# A minibinder against an alphaproteobacterial lipoprotein

The binder covered a surface made mostly of loops and strands on a lipoprotein from Alphaproteobacteria. This surface combined a highly charged loop, strands bearing arginines and aromatic rings, and a long loop rich in threonine, tyrosine and small nonpolar residues. All structures and outcomes here were model predictions, and experiments might show different binding effects.

Target sequence: MMRCSGRWIAAAVLWAAFTSTASAETLAATVEQWGLLGSWAVDCATRPDRDKGALLTYEIRKDGRVMYRRNFGEARDENEVVSATVNAEGLLNVMVYFPSLHQAREFGLLLQKDGSLRAIYNRSERGEYTIRDGKYVATGAPTPAQQRCD

Starting binder, 71 residues: SIKKEIIDLLSEIFELAGEGYYLKKSLKNIETFEKALKIAIKNFGDNEEARKKIEEVIKLLKELKKEEEEE

This is the structural model for those sequences.
Amino acid sequence: MMRCSGRWIAAAVLWAAFTSTASAETLAATVEQWGLLGSWAVDCATRPDRDKGALLTYEIRKDGRVMYRRNFGEARDENEVVSATVNAEGLLNVMVYFPSLHQAREFGLLLQKDGSLRAIYNRSERGEYTIRDGKYVATGAPTPAQQRCD
Amino acid sequence: SIKKEIIDLLSEIFELAGEGYYLKKSLKNIETFEKALKIAIKNFGDNEEARKKIEEVIKLLKELKKEEEEE
Repeated sequence: MMRCSGRWIAAAVLWAAFTSTASAETLAATVEQWGLLGSWAVDCATRPDRDKGALLTYEIRKDGRVMYRRNFGEARDENEVVSATVNAEGLLNVMVYFPSLHQAREFGLLLQKDGSLRAIYNRSERGEYTIRDGKYVATGAPTPAQQRCD
Repeated sequence: SIKKEIIDLLSEIFELAGEGYYLKKSLKNIETFEKALKIAIKNFGDNEEARKKIEEVIKLLKELKKEEEEE
């Protein structure tokens, strides 16, 4: 019976810590400057409800991580925005990790002239769309405008 | 109704990606249910909870098609 004695000293931890810190600072600045932070709903006067509309909240935690919380009234979840970039036309691309899916999804978000928020695309990391060109792929219906609630 | 059950299940699947209840209002007929089902399989077919709901939608769609053929 052979025993391996402790000659493994892991030094890899330092790499992950530095990378995470740099990403969080860039991410937080991007979403703040673009105007994503705060709460959004189709109708801010209505209590969050699965059938009438969720309250969607983007916020920066103390450590610089950006959270995406959804309040459906009787249910709530918390997801993490793990990257954010803005294209030349001003569209925000965010990658959101959903723990319930074990999956990240890309959102393309538009801040309209009236201050409302619209989803322009939603796709898997493999490029499978659920929203494309501002419309649900399944039905062709346009996505709704979401109002800032504060 | 069978339509309501299909709509509710599809809405629950798409909520996993953050868009379920808005989609719910545009799910109207067999054509939109079948398109949504195909999209759900591509995007969520690896998820165990979603797969159970997908299987139930398939079953309910077969039942709905039988009902509409009788008319």

Binder helix 1 met the target's R50, R70 and L101. Helix 2 lay between the target's charged loop around D51 and its Y136 and T139, while helix 3 reached from target A138 to R105. This starting design served as the current lead.

## Helices 2 and 3 along the target's long loop

The replacement S26N, in helix 2, underperformed the current lead in silico. Serine had hydrogen-bonded to target T139, whereas asparagine only rested against it. Both side chains are polar, but the longer amide probably could not reproduce the geometry of the short hydroxyl.

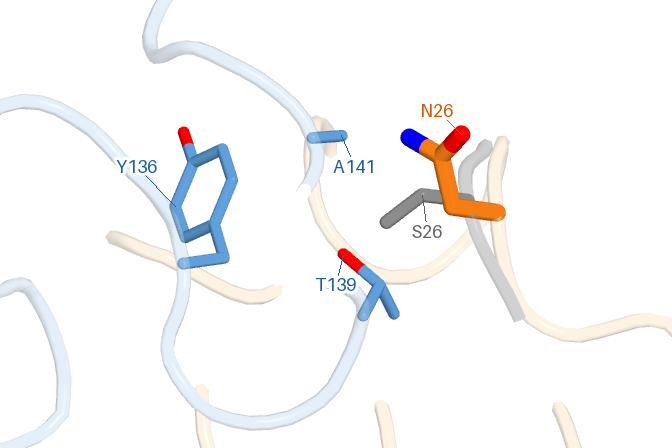
S26N beside target Y136, T139 and A141, with the old side chain gray, the new one orange and target residues blue. Throughout, dashed lines are the polar contacts of just the one model drawn; the description keeps to bonds found in a majority of the models.

I39V, in helix 3, performed about as well as the current lead in silico and was not kept. Valine preserved the contacts with target T130 and V137 and added A138. This patch apparently accepted a smaller side chain with the same branching at the β-carbon.

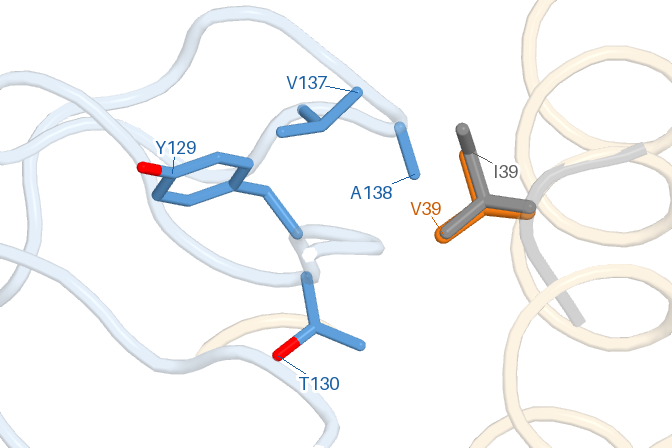
I39V with target Y129, T130, V137 and A138.

The helix 2 candidate Y22W roughly matched the current lead in silico, so tyrosine stayed. Both rings lay against target V42, Y136 and P144. That largely nonpolar patch seemed to have no particular need for the tyrosine hydroxyl, and no use for the extra area of tryptophan.

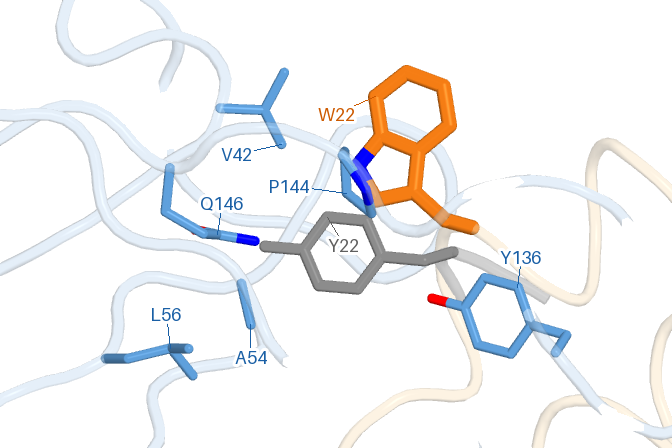
Y22W among target V42, Y136 and P144.

Y22E + L23G underperformed in silico. Glutamate still reached target V42, Y136 and P144, but glycine only grazed Y136, where leucine had packed. Further along helix 2, binder S26 lost its hydrogen bond to target T139. Charge on a nonpolar patch, lost packing and a more flexible helix were all plausible costs, which this pair could not separate.

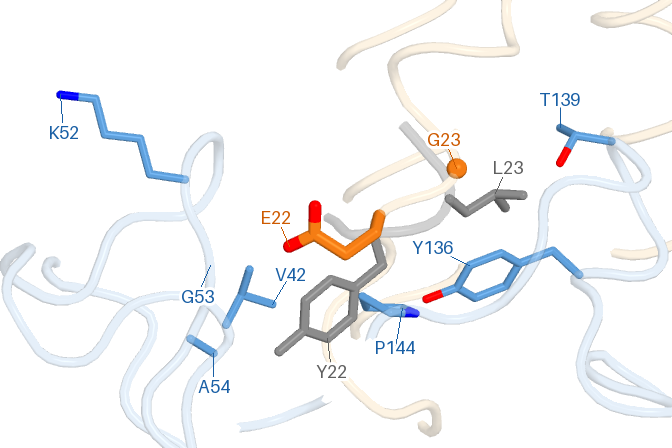
Y22E + L23G near target V42, Y136, T139 and P144.

## Polar contacts and the packing beside them

E15D + N43R, in helices 1 and 3, underperformed the current lead by a wide margin in silico. Binder E15 had formed a salt bridge with target R50 and a backbone hydrogen bond to R70, while binder N43 had hydrogen-bonded to target R105. The candidate could not be placed reliably, so its contacts were unknown. Aspartate may have been too short, or the new arginine may have been repelled by R105.

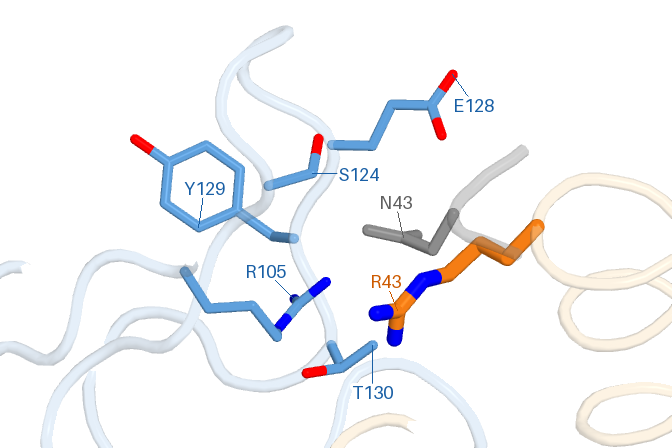
N43R with target R105, E128 and T130.

In silico, E19H + K42Y underperformed the current lead. In the loop after helix 1, histidine kept glutamate's hydrogen bond to target T130 and contact with I131, and also reached N122 and Y136. In helix 3, tyrosine traded lysine's contact with target E128 for a backbone hydrogen bond to R126. The contacts did not readily explain the decline, though removing a positive charge near E128 could have contributed.

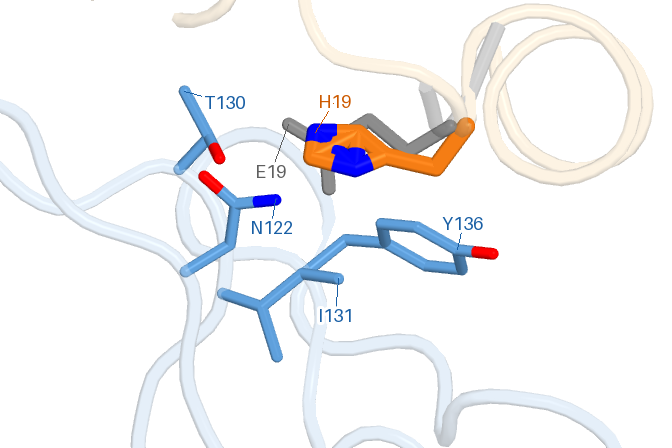
E19H among target N122, T130, I131 and Y136.

The helix 2 replacement L23V underperformed in silico. Valine still touched target Y136, but binder S26 lost its hydrogen bond to target T139, and binder F14 shifted from target T130 to A138. Valine is shorter than leucine and less suited to a helix, so it may have altered how this segment sat.

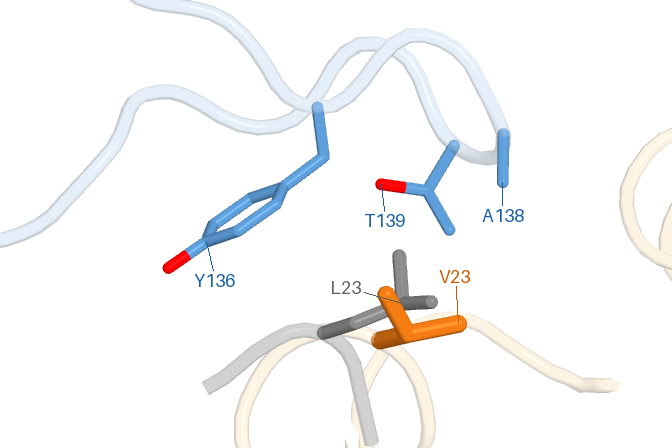
L23V beside target Y136, A138 and T139.

With S26A, the candidate underperformed the current lead in silico. Alanine stayed against target T139 but had no hydroxyl to bond with it, and binder F14 lost contact with target T130. Taken with S26N, this suggested that the position needed serine's hydrogen bond, with neither small size nor polarity sufficient alone.

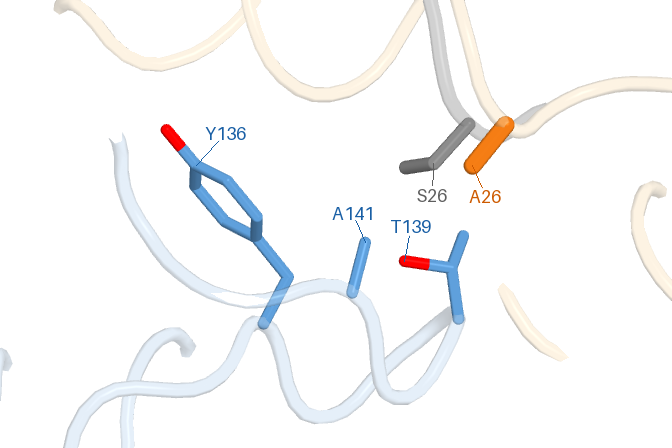
S26A beside target Y136, T139 and A141.

E19G + N43R underperformed severely in silico, and no dependable bound arrangement emerged. In the current lead, binder E19 had hydrogen-bonded to target T130, and binder N43 to target R105. Both candidates containing N43R had fared this way, which cast suspicion on placing arginine beside R105, but neither isolated that replacement.

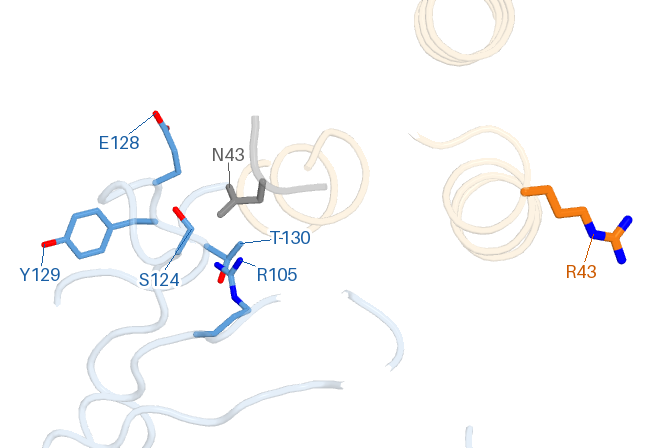
N43R laid onto the earlier design's pose, near target R105, E128 and T130.

The loop replacement E19D came out about level with the current lead in silico and was not adopted. Aspartate stayed against target I131 and hydrogen-bonded to N122 in place of T130. A nearby alternative partner apparently made up for the shorter reach.

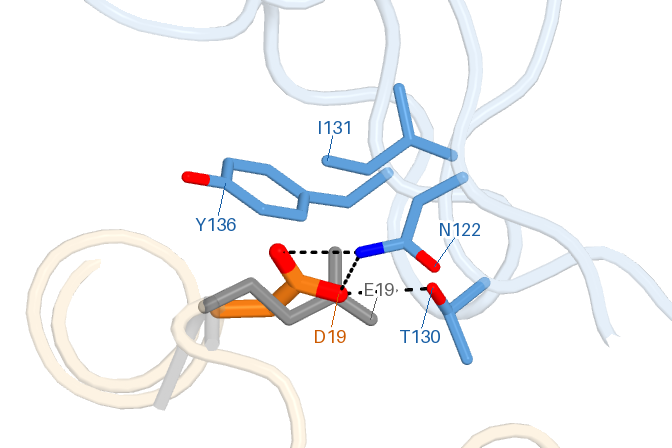
E19D among target N122, T130, I131 and Y136.

## Helix 2 and the turn leading into it

Y22V + A36Y underperformed the current lead heavily in silico. Valine retained only target Y136, giving up V42 and P144. In helix 3, the new tyrosine pressed against target A138 and T139, where alanine had only skimmed A138. Binder S26 lost its hydrogen bond to T139, and binder K35 its contact with A138. Lost packing at one site and crowding at the other could both have mattered.

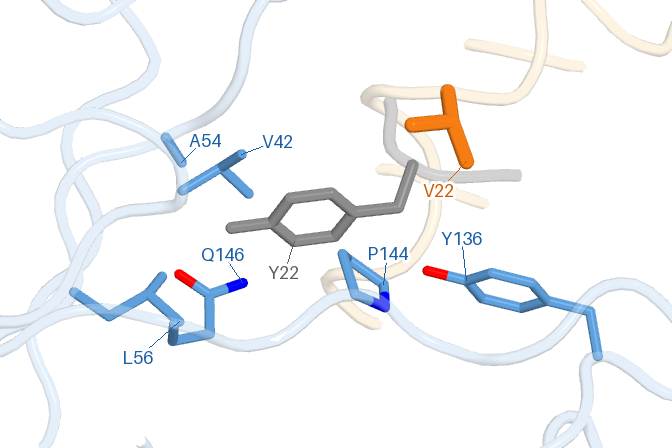
Y22V with target V42, Y136 and P144.

A17S + G18S outperformed the current lead in silico and took its place. At the end of helix 1, S17 lay against target R105 as alanine had, although the backbone hydrogen bond to N122 was absent from this model. In the adjoining loop, S18 made a backbone hydrogen bond to target R70, which glycine had hardly reached. Binder Y21 also gained contact with target R50. Serine may have steadied the turn, but this comparison could not divide the credit.

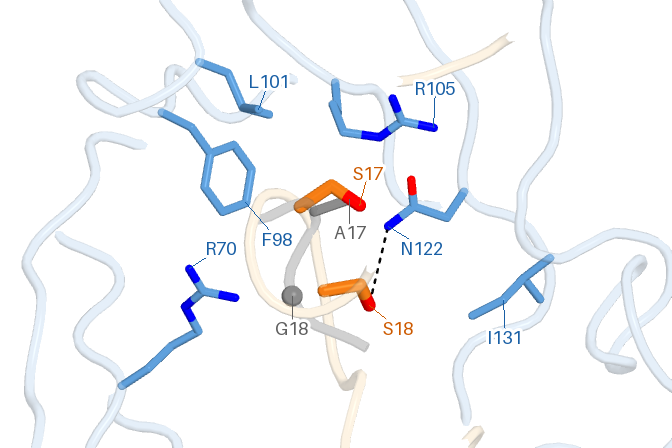
A17S + G18S near target R70, R105 and N122.

Built on the two new serines, S26Y + A36V underperformed markedly in silico. Tyrosine touched target T139 and A141 without serine's hydrogen bond, while valine, like alanine, scarcely met target A138. Binder S17, Y21 and L23 lost their contacts with target R105, R50 and Y136, respectively. A bulky ring may have levered helix 2 out of position, although a contribution from A36V could not be excluded.

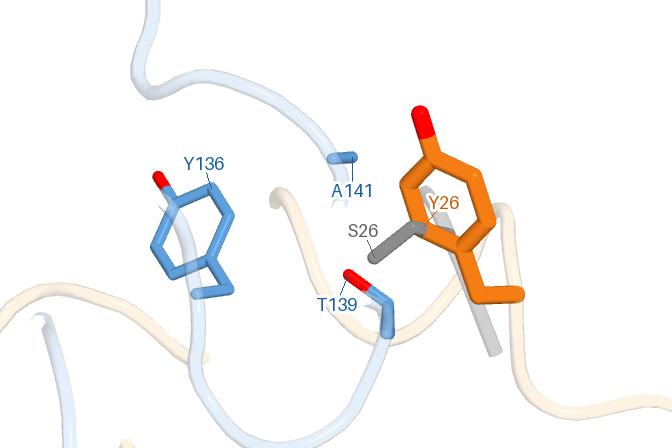
S26Y beside target Y136, T139 and A141.

## Around the target's arginines and nonpolar patches

The candidate E15Q + F44L greatly underperformed the current lead in silico, and its position on the target was left uncertain. Binder E15 had paired with target R50 and lain against F72, while binder F44 in helix 3 had covered target L101 and T130. Neutral glutamine cannot form a salt bridge, and leucine offers less surface than phenylalanine. Either change, or both, could have been responsible.

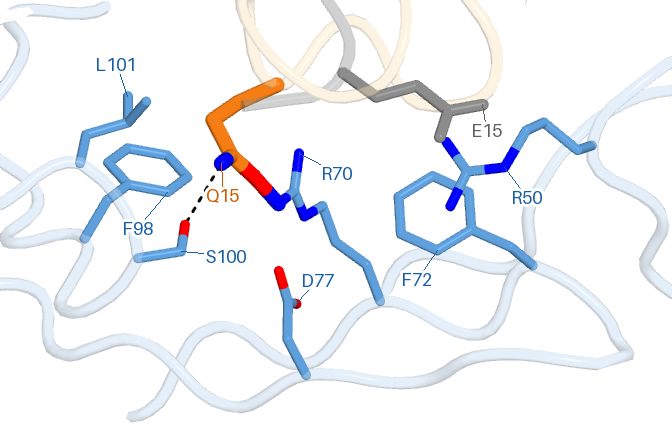
E15Q with target R50, R70 and F72.

Y22V on its own underperformed by a large margin in silico, yielding no trustworthy model of the complex. Tyrosine had spanned target V42, Y136 and P144. Tryptophan and even glutamate had also reached across that patch, whereas valine in the earlier pair had not. Insufficient reach was therefore a likely cause, perhaps compounded by valine's poor fit in a helix.

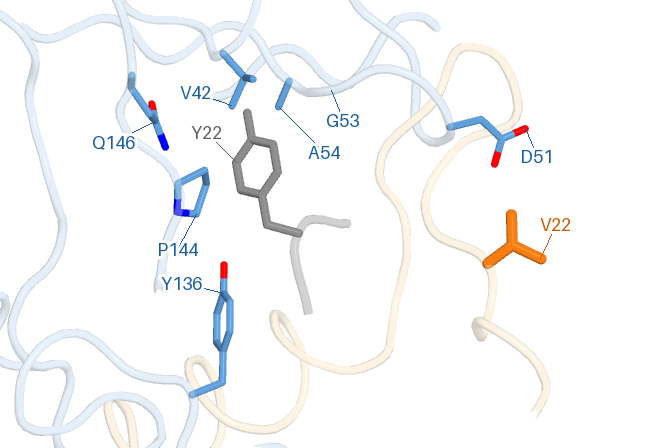
Y22V laid onto the earlier design's pose, near target V42, Y136 and P144.

S18G, which restored the original loop residue, underperformed the current lead in silico. The backbone hydrogen bond to target R70 faded to a marginal contact, and binder Y21 lost touch with target R50. Since binder S17 remained, this candidate showed that S18 itself contributed to the predicted binding, possibly by holding the loop in a shape suited to that bond.

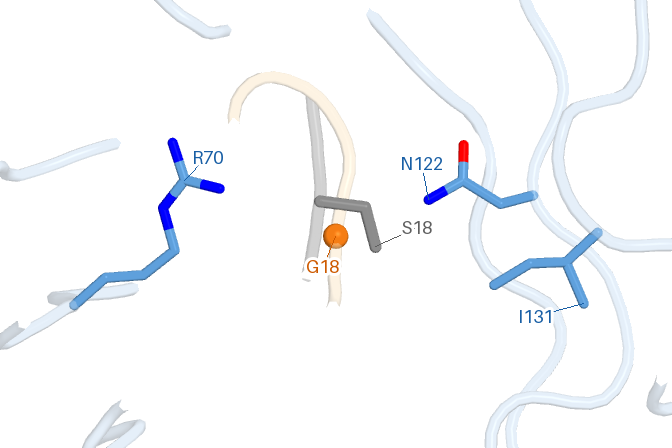
S18G near target R70, N122 and I131.

In silico, I39M in helix 3 underperformed sharply. Isoleucine had contacted target T130, V137 and A138 in the current lead, but methionine kept only V137. The contact between binder Y21 and target R50 also disappeared. Given that valine had been tolerated, the site appeared to prefer a compact, β-branched shape over a long, flexible chain of similar nonpolar character.

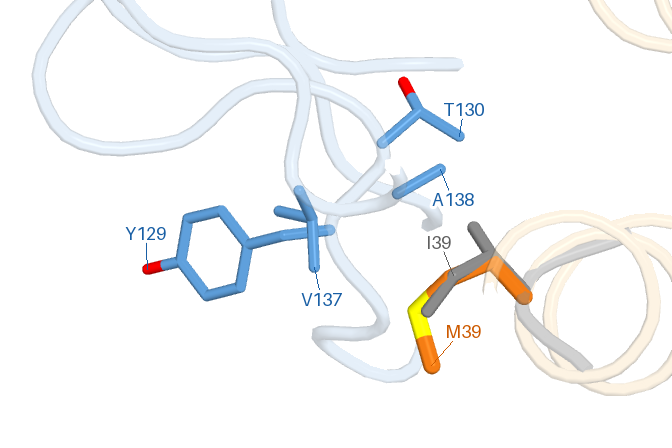
I39M with target Y129, T130, V137 and A138.

Y21A, near the start of helix 2, outperformed the current lead in silico and was carried forward. Tyrosine had stretched along target R50 through G53, hydrogen-bonding to the backbone of D51 and K52. Alanine touched only D51, but new hydrogen bonds formed from binder E19 to the backbone of target A54, and from binder Y22 to that of target K52. Removing the ring may have let its neighbors settle against the charged loop. A residue with extensive contacts was thus not necessarily the best occupant of its position.

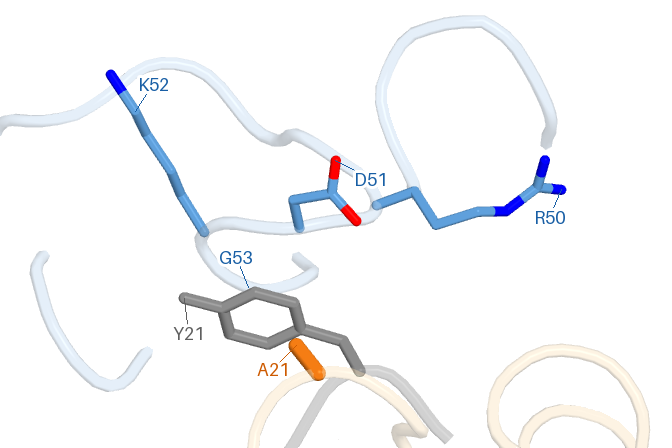
Y21A beside target R50, D51, K52 and G53.

With A21 in place, S18A underperformed the current lead in silico. Alanine lost the backbone hydrogen bond to target R70 and only brushed R70, N122 and I131. Gains elsewhere, a backbone hydrogen bond from binder N43 to target Q103 and contact between binder F44 and target R105, did not compensate. Because both glycine and alanine fell short, serine probably offered more than reduced flexibility, with its hydroxyl perhaps helping to shape the turn.

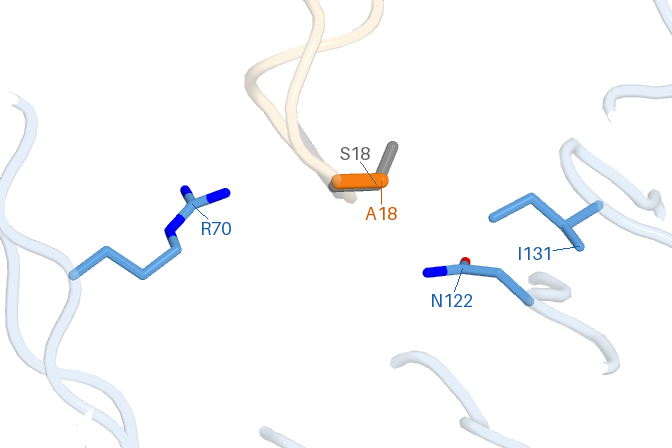
S18A near target R70, N122 and I131.

## The interface as a whole

The best design carried A17S + G18S + Y21A and far outperformed the starting binder in silico, with a confidently predicted interface.

Final sequence: SIKKEIIDLLSEIFELSSEGAYLKKSLKNIETFEKALKIAIKNFGDNEEARKKIEEVIKLLKELKKEEEEE

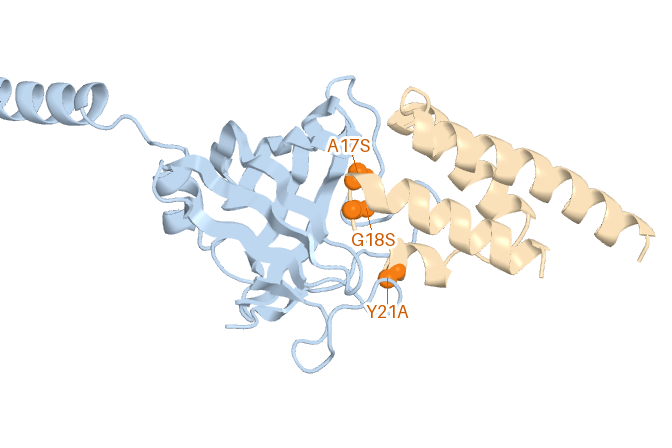
The final complex, with the target pale blue, the binder pale orange and the side chains that differ from the start as orange spheres.

Along the target's long loop, the predictions favored a close match of shape. Binder position 22 did best with an aromatic ring spanning target V42, Y136 and P144. Leucine at binder position 23 suited target Y136, serine at 26 supplied the hydrogen bond to target T139, and isoleucine or valine at 39 fitted target T130 and V137.

Around the turn after helix 1, the predictions favored serine at binder position 18 facing target R70, and alanine over tyrosine at 21 beside the charged loop. Either acidic residue served at 19 in the starting design. Binder S17 lay against target R105 and made a backbone hydrogen bond to N122 in the final model, although its own benefit was never isolated. Keeping binder E15 against target R50, N43 against target R105 and F44 against target L101 also looked prudent, on the weaker evidence of paired replacements.

The predictions disfavored valine at binder positions 22 and 23, methionine at 39, glycine or alanine at 18, and replacements at 26 that gave up the hydrogen bond. Arginine at 43 remained suspect. Overall, they favored well-fitted packing on the nonpolar patches, with small residues where the binder approached the target's polar groups.